Engineer: The target is a bacterial phage protein, possibly just one domain of it.

Target sequence: MTTYEPDLSWNIWKEQPKNNAPGIPMPDDEKVKVEITWPDIETFERLIGNDSTFATFITLTKHCATKITGFSLHGEPIETGAELAAVRAGRTSKARELAINIGSYIFKESLLDEEEEKN

Starting nanobody, numbered sequentially: EVQLVESGGGLVQPGGSLRLSCAASGYILRYFTLGWYRQAPGKGREFVAAIEDPDNTEYADSVKGRFTISRDNSKNTVYLQMNSLRAEDTAVYYCAAKWIGLNSEPYWGQGTQVTVSS

This is the structural model for those sequences.
């Protein structure tokens, strides 16, 4: 199980006061945090078998992001990758960005060897 | 890990055209946002163009209307078509690949020289 803190387009701009200087970091306790549970090899290979890059990333998020904290949509918390992947399409840019970010991270990390990870 | 190799640079007259290519090995480029940067002697590296998909491209103002970035995922390659070349386009051109959706440091190629001279 891995804890991941996404670097998102809104981390700096979210809920900032009027006339904010660009680049003000979001407080750590308000950031999105994701717990990733890795599937076995057979399951992982099935999950990445999609021809669509974005569909692959959404599928990985759905199945491997087992806990999400710090993210809400329309006042309702989204607490798992499965919940995130179930968000209705259309005018959901933050939910889509988060889902793709998590899946891309999972896929990138799947290519690391244990020796490369330690470096 | 990802290795990027640029080609297609050379010497060309002002107003001429060149097409740069960047081929990847080690990974399938379809998972990456791809881009071109350039560096003239004595200057910093400058953004030129980026592509995430055919409908999502970005260009530096200095090259808009003259340069076109494209990608061919089946060939694991990104291209930069450079038209109406000017002396100020002279630089080493670098291919860059960045994971889609992440804010990570790009992978860089070794660069290819473009020289625009009479």
């Amino acid at each position: 199980m891995t804890t991941y803190e996404p670097d998102l387009s809104w981390n700096i701009w979210k809920e900032q006061p009027k006339n904010n200087a660009p680049g003000i970091p979001m407080p750590d306790d308000e950031k999105v945090k994701v717990e990733i549970t890795w599937p076995d090899i057979e399951t992982f290979e099935r999950l990445i078998g999609n021809d669509s890059t974005f569909a692959t990333f959404i599928t990985l998020t759905k199945h491997c992001a087992t806990k999400i904290t710090g993210f809400s949509l329309h006042g309702e918390p989204i607490e798992t990758g499965a919940e995130l992947a179930a968000v209705r399409a259309g005018r959901t840019s933050k939910a889509r960005e988060l889902a793709i970010n998590i899946g891309s991270y999972i896929f990138k990390e799947s290519l690391l060897d244990e020796e490369e990870e330690k470096n | 890990e990802v290795q990027l190799v640029e080609s297609g640079g050379g010497l060309v007259q002002p107003g001429g055209s060149l097409r740069l290519s960047c081929a990847a090995s080690g990974y399938i480029l379809r998972y990456f946002t791809l881009g071109w940067y350039r560096q003239a002697p004595g200057k910093g590296r400058e953004f030129v163009a980026a592509i995430e998909d055919p409908d999502n491209t970005e260009y530096a103002d200095s090259v808009k209307g003259r340069f076109t970035i494209s990608r061919d995922n089946s060939k694991n390659t990104v291209y930069l078509q450079m038209n109406s070349l000017r002396a100020e386009d002279t630089a080493v051109y670098y291919c860059a690949a960045k994971w889609i959706g992440l804010n990570s440091e790009p992978y860089w190629g070794q660069g290819t020289q473009v020289t625009v001279s009479s």

Analyst: All structures and effects here are predicted; none comes from measurement.

Engineer: The binder's Leu102, in CDR3, rests against the target's Asn101, Ser104, Tyr105 and Lys108. True or false: L102N strengthens predicted binding.

Analyst: False; it gets much weaker, and no reliable pose emerges. A polar amide is probably a poor substitute for leucine against a ring and lysine's hydrocarbon stem. The starting design remains the current lead.

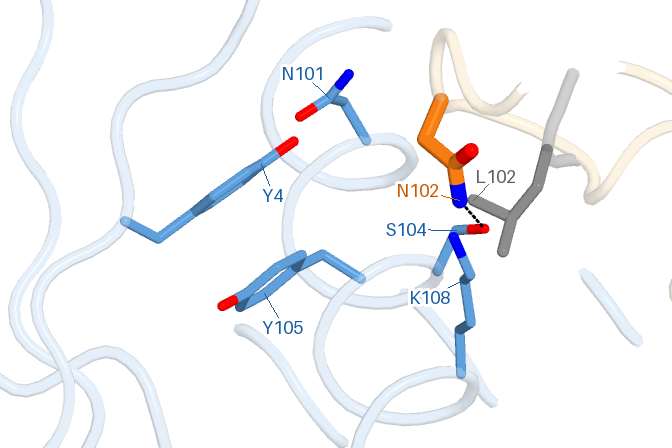
L102N beside the target's Asn101, Ser104, Tyr105 and Lys108, with the old side chain gray, the new orange and target residues blue. Here and below, any dashes link polar atoms that lie close in one sampled model; the text follows the consensus of the predictions, so the two can differ.

Engineer: Arg30, in CDR1, hydrogen-bonds to the backbone of the target's Asn50 and Asp51 and touches Thr53. Describe the predicted effect of R30Y.

Analyst: Decline. The placement becomes uncertain. Tyrosine presumably cannot reproduce arginine's flexible reach and multiple hydrogen-bond donors.

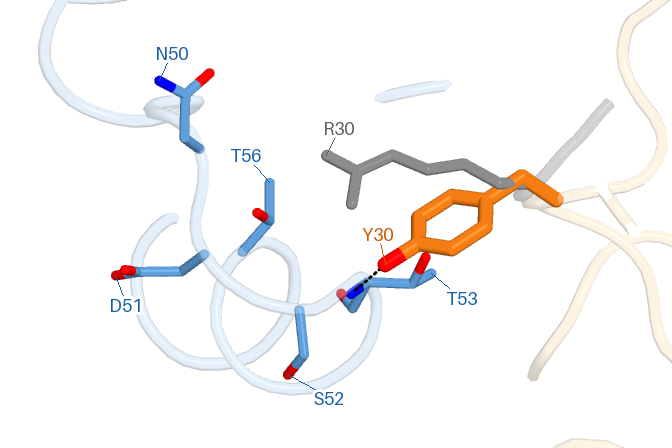
R30Y near the target's Asn50, Asp51 and Thr53.

Engineer: Next come Y27L, Y31N, L102H and N103Y. Besides Leu102's contacts, Tyr27 grazes the target's Leu111, Tyr31 meets its Thr53, Phe57 and Phe107, and Asn103 touches its Asp7. What happens to predicted binding?

Analyst: It deteriorates sharply, without a dependable pose. Two hydrophobic contacts receive more polar residues, a plausible cost, but no single change can be blamed.

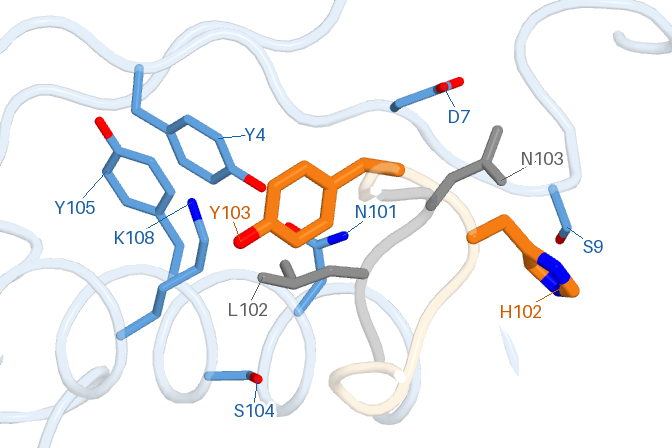
N103Y and L102H, overlaid on the earlier pose, near the target's Asp7, Tyr105 and Lys108.

Engineer: L102F puts a ring where leucine meets the target's Tyr105 and Lys108. Is predicted binding lower or higher?

Analyst: Far lower, with no settled arrangement. Hydrophobicity alone seems insufficient; the site may need leucine's size and shape.

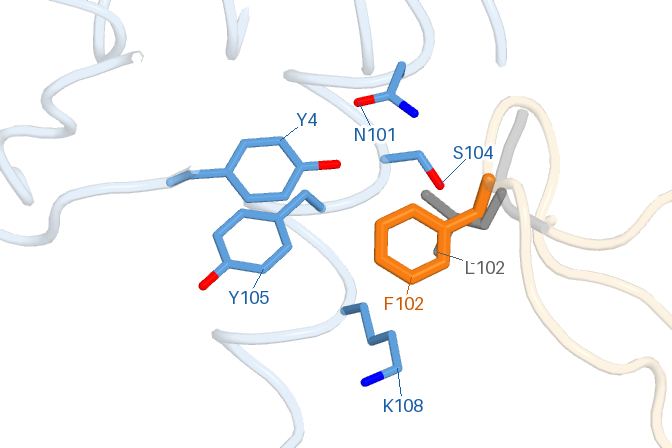
L102F beside the target's Tyr105 and Lys108.

Engineer: Gly101, in CDR3, hydrogen-bonds through its backbone to the target's Asn101. True or false: G101T strengthens predicted binding.

Analyst: False; it weakens, and the pose is unclear. A side chain may crowd this close approach or restrict a backbone shape that glycine allows.

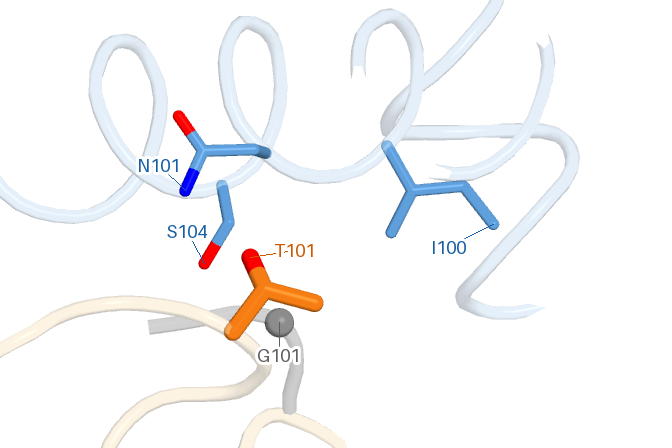
G101T near the target's Ile100, Asn101 and Ser104.

Engineer: Asp55, in CDR2, has no lasting contact with the target. A verdict on the predicted effect of D55G?

Analyst: None, essentially. Glycine makes no steady contact either, which probably explains the tolerance, although the binder's Leu102 loses touch with the target's Lys108. The change is not kept.

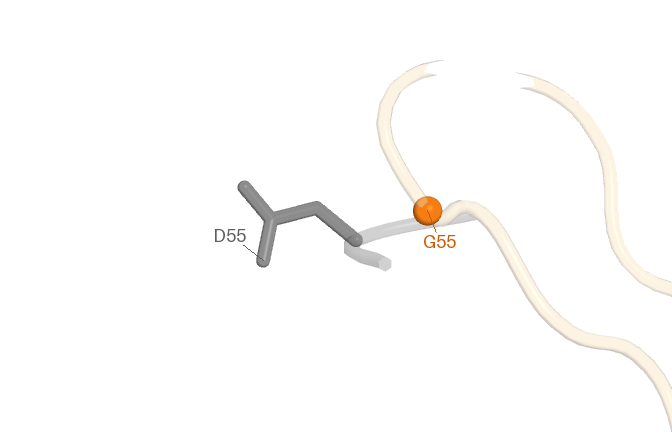
D55G, with the old binder overlaid on the new pose and no target residue close enough to draw.

Engineer: Consider Y27V, R30H, Y31F and L102I, at positions touching the target's Leu111, Asp51, Phe57 and Tyr105, respectively. What does the prediction say?

Analyst: Binding probably deteriorates, and no trustworthy pose appears. Two changes are conservative, but histidine lacks arginine's reach. Their individual effects cannot be separated.

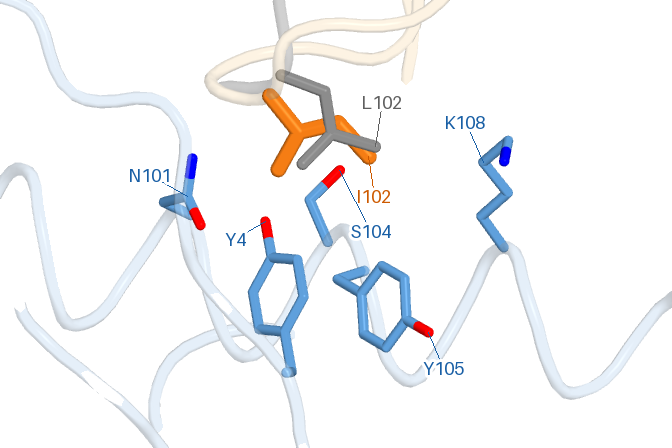
L102I, overlaid on the earlier pose, beside the target's Tyr105 and Lys108.

Engineer: Tyr31 lies against the target's Thr53, Phe57 and Phe107. Is predicted binding lower or higher after Y31E?

Analyst: Much lower, with the placement unresolved. Glutamate would remove a ring and bring charge against two phenylalanines, which probably cannot compensate for the water it sheds.

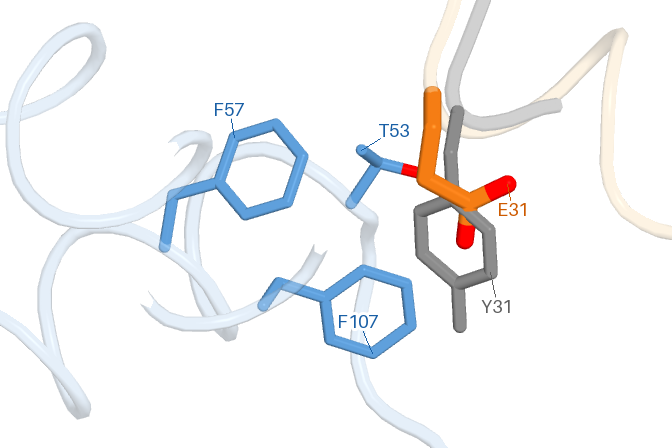
Y31E facing the target's Thr53, Phe57 and Phe107.

Engineer: Now R30W, E52K, G101D and N103K. Glu52, in CDR2, brushes the target's Phe54; the others contact its Asp51, Asn101 and Asp7. True or false: predicted binding strengthens.

Analyst: False; it weakens greatly, leaving no credible pose. Replacing Arg30 and Gly101 hurts in earlier trials and may again, but every change here also alters charge.

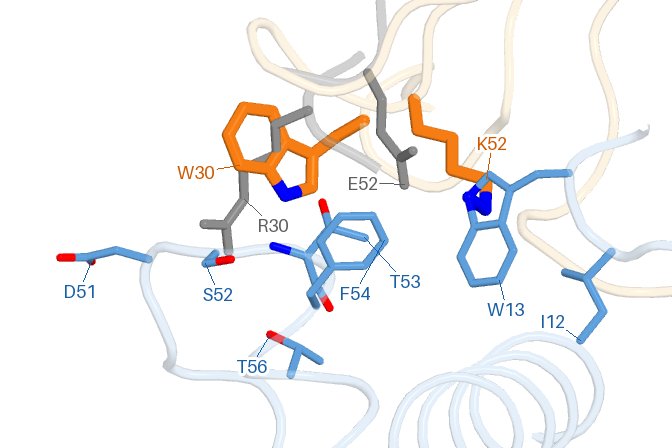
R30W and E52K near the target's Asp51, Thr53 and Phe54.

Engineer: Trp99, in CDR3, leans on the target's Phe107 and Lys108. Give a verdict on W99E's predicted effect.

Analyst: Decline, and a steep one, with no reliable pose. Glutamate could in principle pair with lysine, but hydrophobic cover for this helix face appears to matter more.

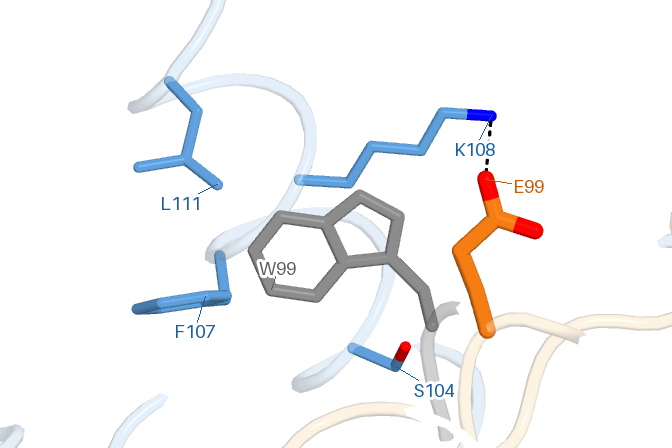
W99E beside the target's Phe107 and Lys108.

Engineer: Take Y27M, I100V, G101N and L102M. The binder's Ile100 nestles against the target's Phe54 and Phe57, its backbone hydrogen-bonding to Ser104; the others touch the target's Leu111, Asn101 and Tyr105. What happens to modelled binding?

Analyst: It falls heavily, and the pose is uncertain. Altering three consecutive CDR3 residues may spoil the loop's fit, even with mild substitutions.

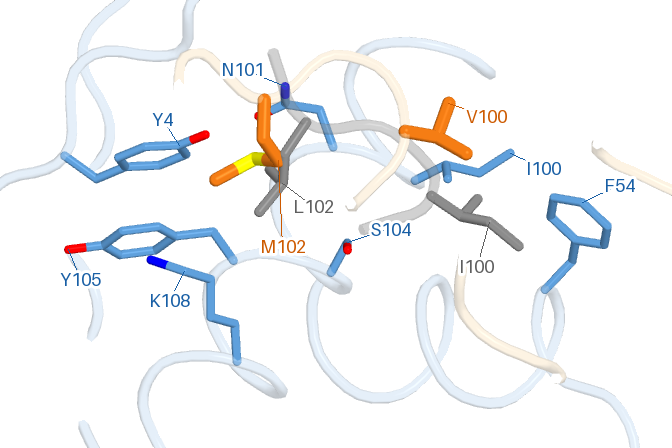
L102M and I100V, overlaid on the earlier pose, near the target's Phe54, Ser104 and Tyr105.

Engineer: Y27L, R30L, I100N and G101Y replace residues contacting the target's Leu111, Asp51, Phe54 and Asn101, respectively. Is predicted binding lower or higher?

Analyst: Far lower, with no convincing placement. Leucine cannot make arginine's side-chain hydrogen bonds, asparagine suits aromatic neighbours poorly, and tyrosine is bulky. Any of these could contribute.

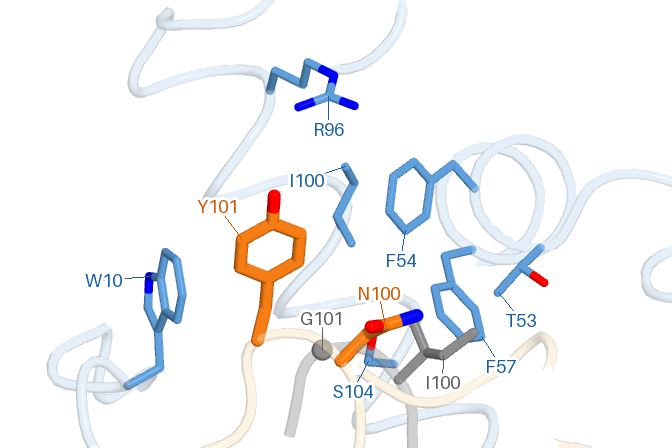
I100N and G101Y near the target's Phe54, Phe57 and Ser104.

Engineer: Back to Leu102, against the target's Tyr105 and Lys108. True or false: L102T strengthens predicted binding.

Analyst: False; it drops markedly, without a dependable pose. Threonine is shorter and more polar. With the asparagine and phenylalanine results, this suggests a need for a closely fitting aliphatic side chain.

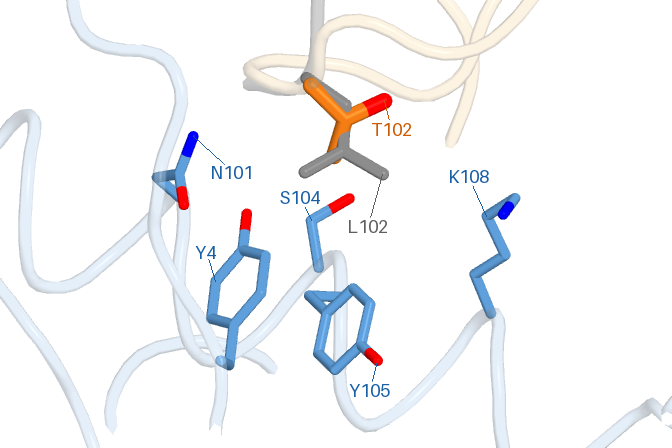
L102T, overlaid on the earlier pose, beside the target's Ser104, Tyr105 and Lys108.

Engineer: Y31W, W99Y, I100Y and N103Y place aromatics where the binder touches the target's Phe57, Phe107, Phe54 and Asp7. The predicted effect?

Analyst: Decline, a large one, and the arrangement is unclear. Three positions grow, so crowding is possible, though no change is isolated.

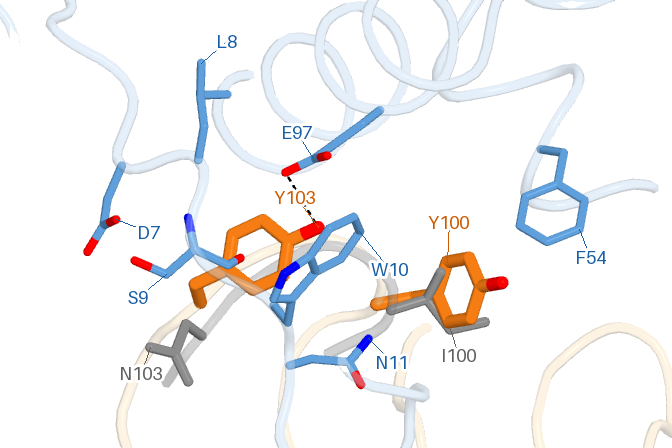
I100Y and N103Y near the target's Asp7, Trp10 and Phe54.

Engineer: Next are L29F, W99F, N103D and P106L. Trp99 touches the target's Phe107 and Lys108, and Asn103 its Asp7; Leu29 in CDR1 and Pro106 in CDR3 have no steady contacts. What happens to predicted binding?

Analyst: It probably improves, and this becomes the current lead with all four changes. Phe99 keeps both contacts and adds the target's Leu111. Asp103 now meets the target's Trp10 and Ile12 and forms a salt bridge with Lys18. Leu106 reaches the target's Ile12 and Trp13, while Phe29 makes no lasting contact. A better grip on this hydrophobic target loop may explain the gain, but the credit belongs to the group.

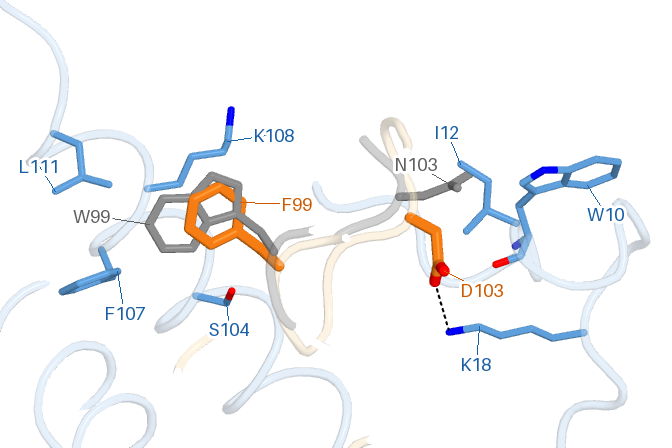
N103D and W99F near the target's Trp10, Ile12, Lys18, Phe107 and Leu111.

Engineer: On that design, consider G35W, K98W, G101T and D103L. Gly35 skims the target's Trp13, Lys98 lies on its Ile12 and Trp13, Gly101 bonds to its Asn101, and Asp103 pairs with its Lys18. Is predicted binding lower or higher?

Analyst: Much lower, with no reliable pose. Two tryptophans may crowd the target's Trp13, leucine cannot form the salt bridge, and G101T is already unfavorable alone.

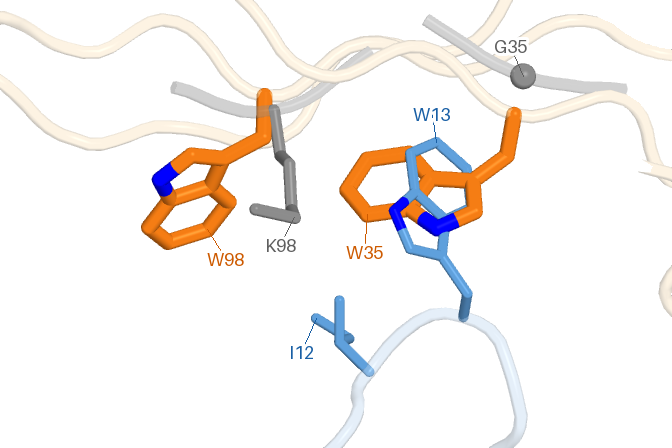
K98W and G35W, overlaid on the earlier pose, beside the target's Ile12 and Trp13.

Engineer: Now Y27G, K98N, F99L and D103Y, where the old residues touch the target's Leu111, Trp13, Phe107 and Lys18, respectively. True or false: predicted binding strengthens.

Analyst: False; it weakens greatly. Gly27 and Asn98 make no steady contact. Leu99 retains the target's Phe107 and Lys108 but trades Leu111 for Leu112. Tyr103 shifts to the target's Leu8, with a backbone hydrogen bond to Asp7. The binder also loses hydrogen bonds from Arg30 to the target's Thr53 and from Tyr37 to the Trp13 backbone, plus Phe47's contact with the target's Lys14. The hold on the Trp13 loop seems to loosen.

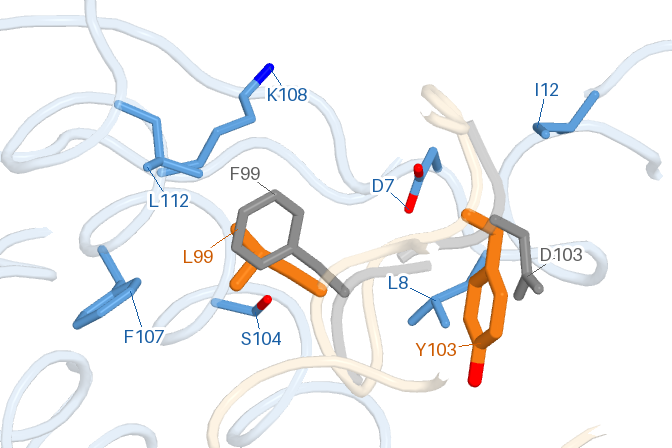
F99L and D103Y near the target's Asp7, Leu8, Phe107, Lys108 and Leu112.

Engineer: Phe32, in CDR1, has no persistent target contact. Describe F32L's predicted effect.

Analyst: Improvement, so it joins the current lead. Leu32 makes no steady contact either, but the binder's Asp103 gains a hydrogen bond to the backbone of the target's Ile12. The smaller residue may let the loops settle differently; its own contacts don't explain the gain.

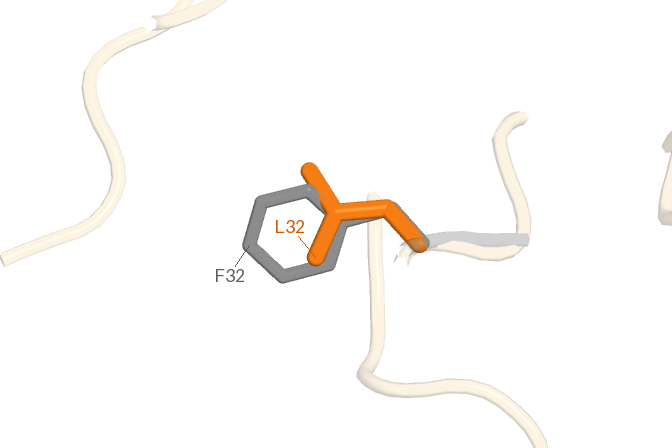
F32L, with no target residue close enough to draw.

Engineer: Take Y27F, F99M, L102I and Y107N. Tyr27 rests on the target's Leu111, Phe99 on its Phe107, Lys108 and Leu111, and Leu102 on its Asn101, Ser104, Tyr105 and Lys108. The binder's Tyr107 grazes that lysine. What happens to predicted binding?

Analyst: It deteriorates sharply. Phe27 adds the target's Phe107, and Met99 gains the target's Phe57 and Ser104 but loses Leu111. Ile102 exchanges the target's Asn101 for a backbone hydrogen bond to Ser104, and Asn107 has no steady contact. Arg30 loses its hydrogen bond to the target's Thr53, while Asp103 loses the target's Trp10 and its bond to Ile12. The new contacts apparently cannot offset these losses, so the current lead stands.

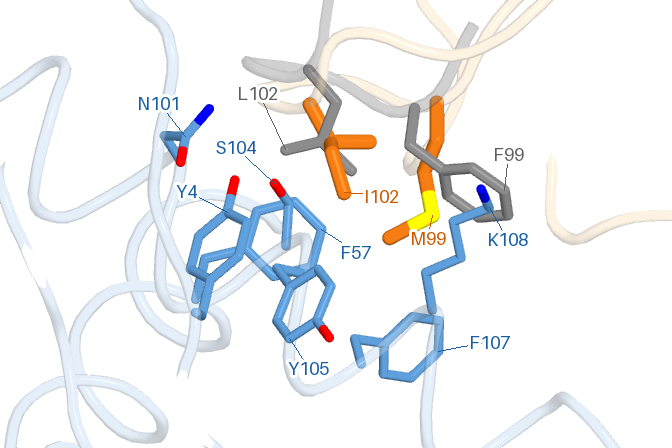
L102I and F99M near the target's Phe57, Ser104, Tyr105, Phe107 and Lys108.

Engineer: Which design is best overall?

Analyst: The one carrying L29F, F32L, W99F, N103D and P106L. Its predicted binding is far better than the start's, with moderate confidence in the interface.

Final sequence: EVQLVESGGGLVQPGGSLRLSCAASGYIFRYLTLGWYRQAPGKGREFVAAIEDPDNTEYADSVKGRFTISRDNSKNTVYLQMNSLRAEDTAVYYCAAKFIGLDSELYWGQGTQVTVSS

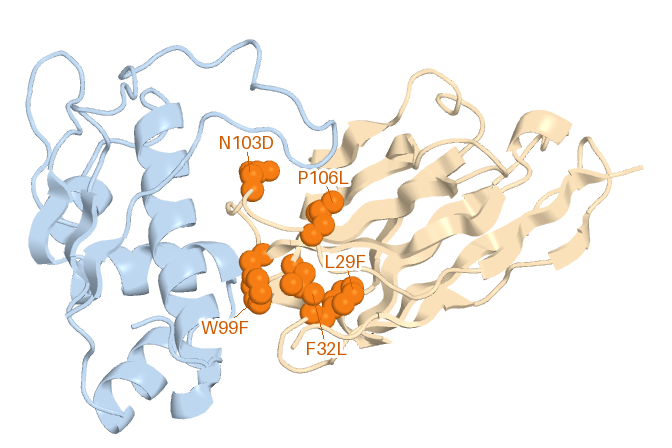
The final complex, with the target pale blue, the binder pale orange and changed side chains as orange spheres.

Engineer: What does this target want from a binder?

Analyst: The predictions favor hydrophobic side chains fitted to its helices: Tyr31 and Phe99 around the target's Phe107, Ile100 against its Phe54 and Phe57, and Leu102 beside its Tyr105 and Lys108. They also favor Arg30 for backbone hydrogen bonds and glycine at binder position 101.

The target's Trp10 to Lys14 loop offers a second hold. The binder's Lys98, Leu106 and framework Tyr37 and Phe47 gather around Trp13, and Glu58 pairs with the target's Lys14. Asp103 hydrogen-bonds to the target's Ile12 backbone, though its Lys18 salt bridge is not evident in the final model. Outside direct contact, leucine is preferred to phenylalanine at binder position 32.

The predictions argue against acidic residues at binder positions 31 and 99, polar or aromatic replacements for Leu102, and replacing Arg30 or Gly101. Adding several bulky rings at once also fares poorly.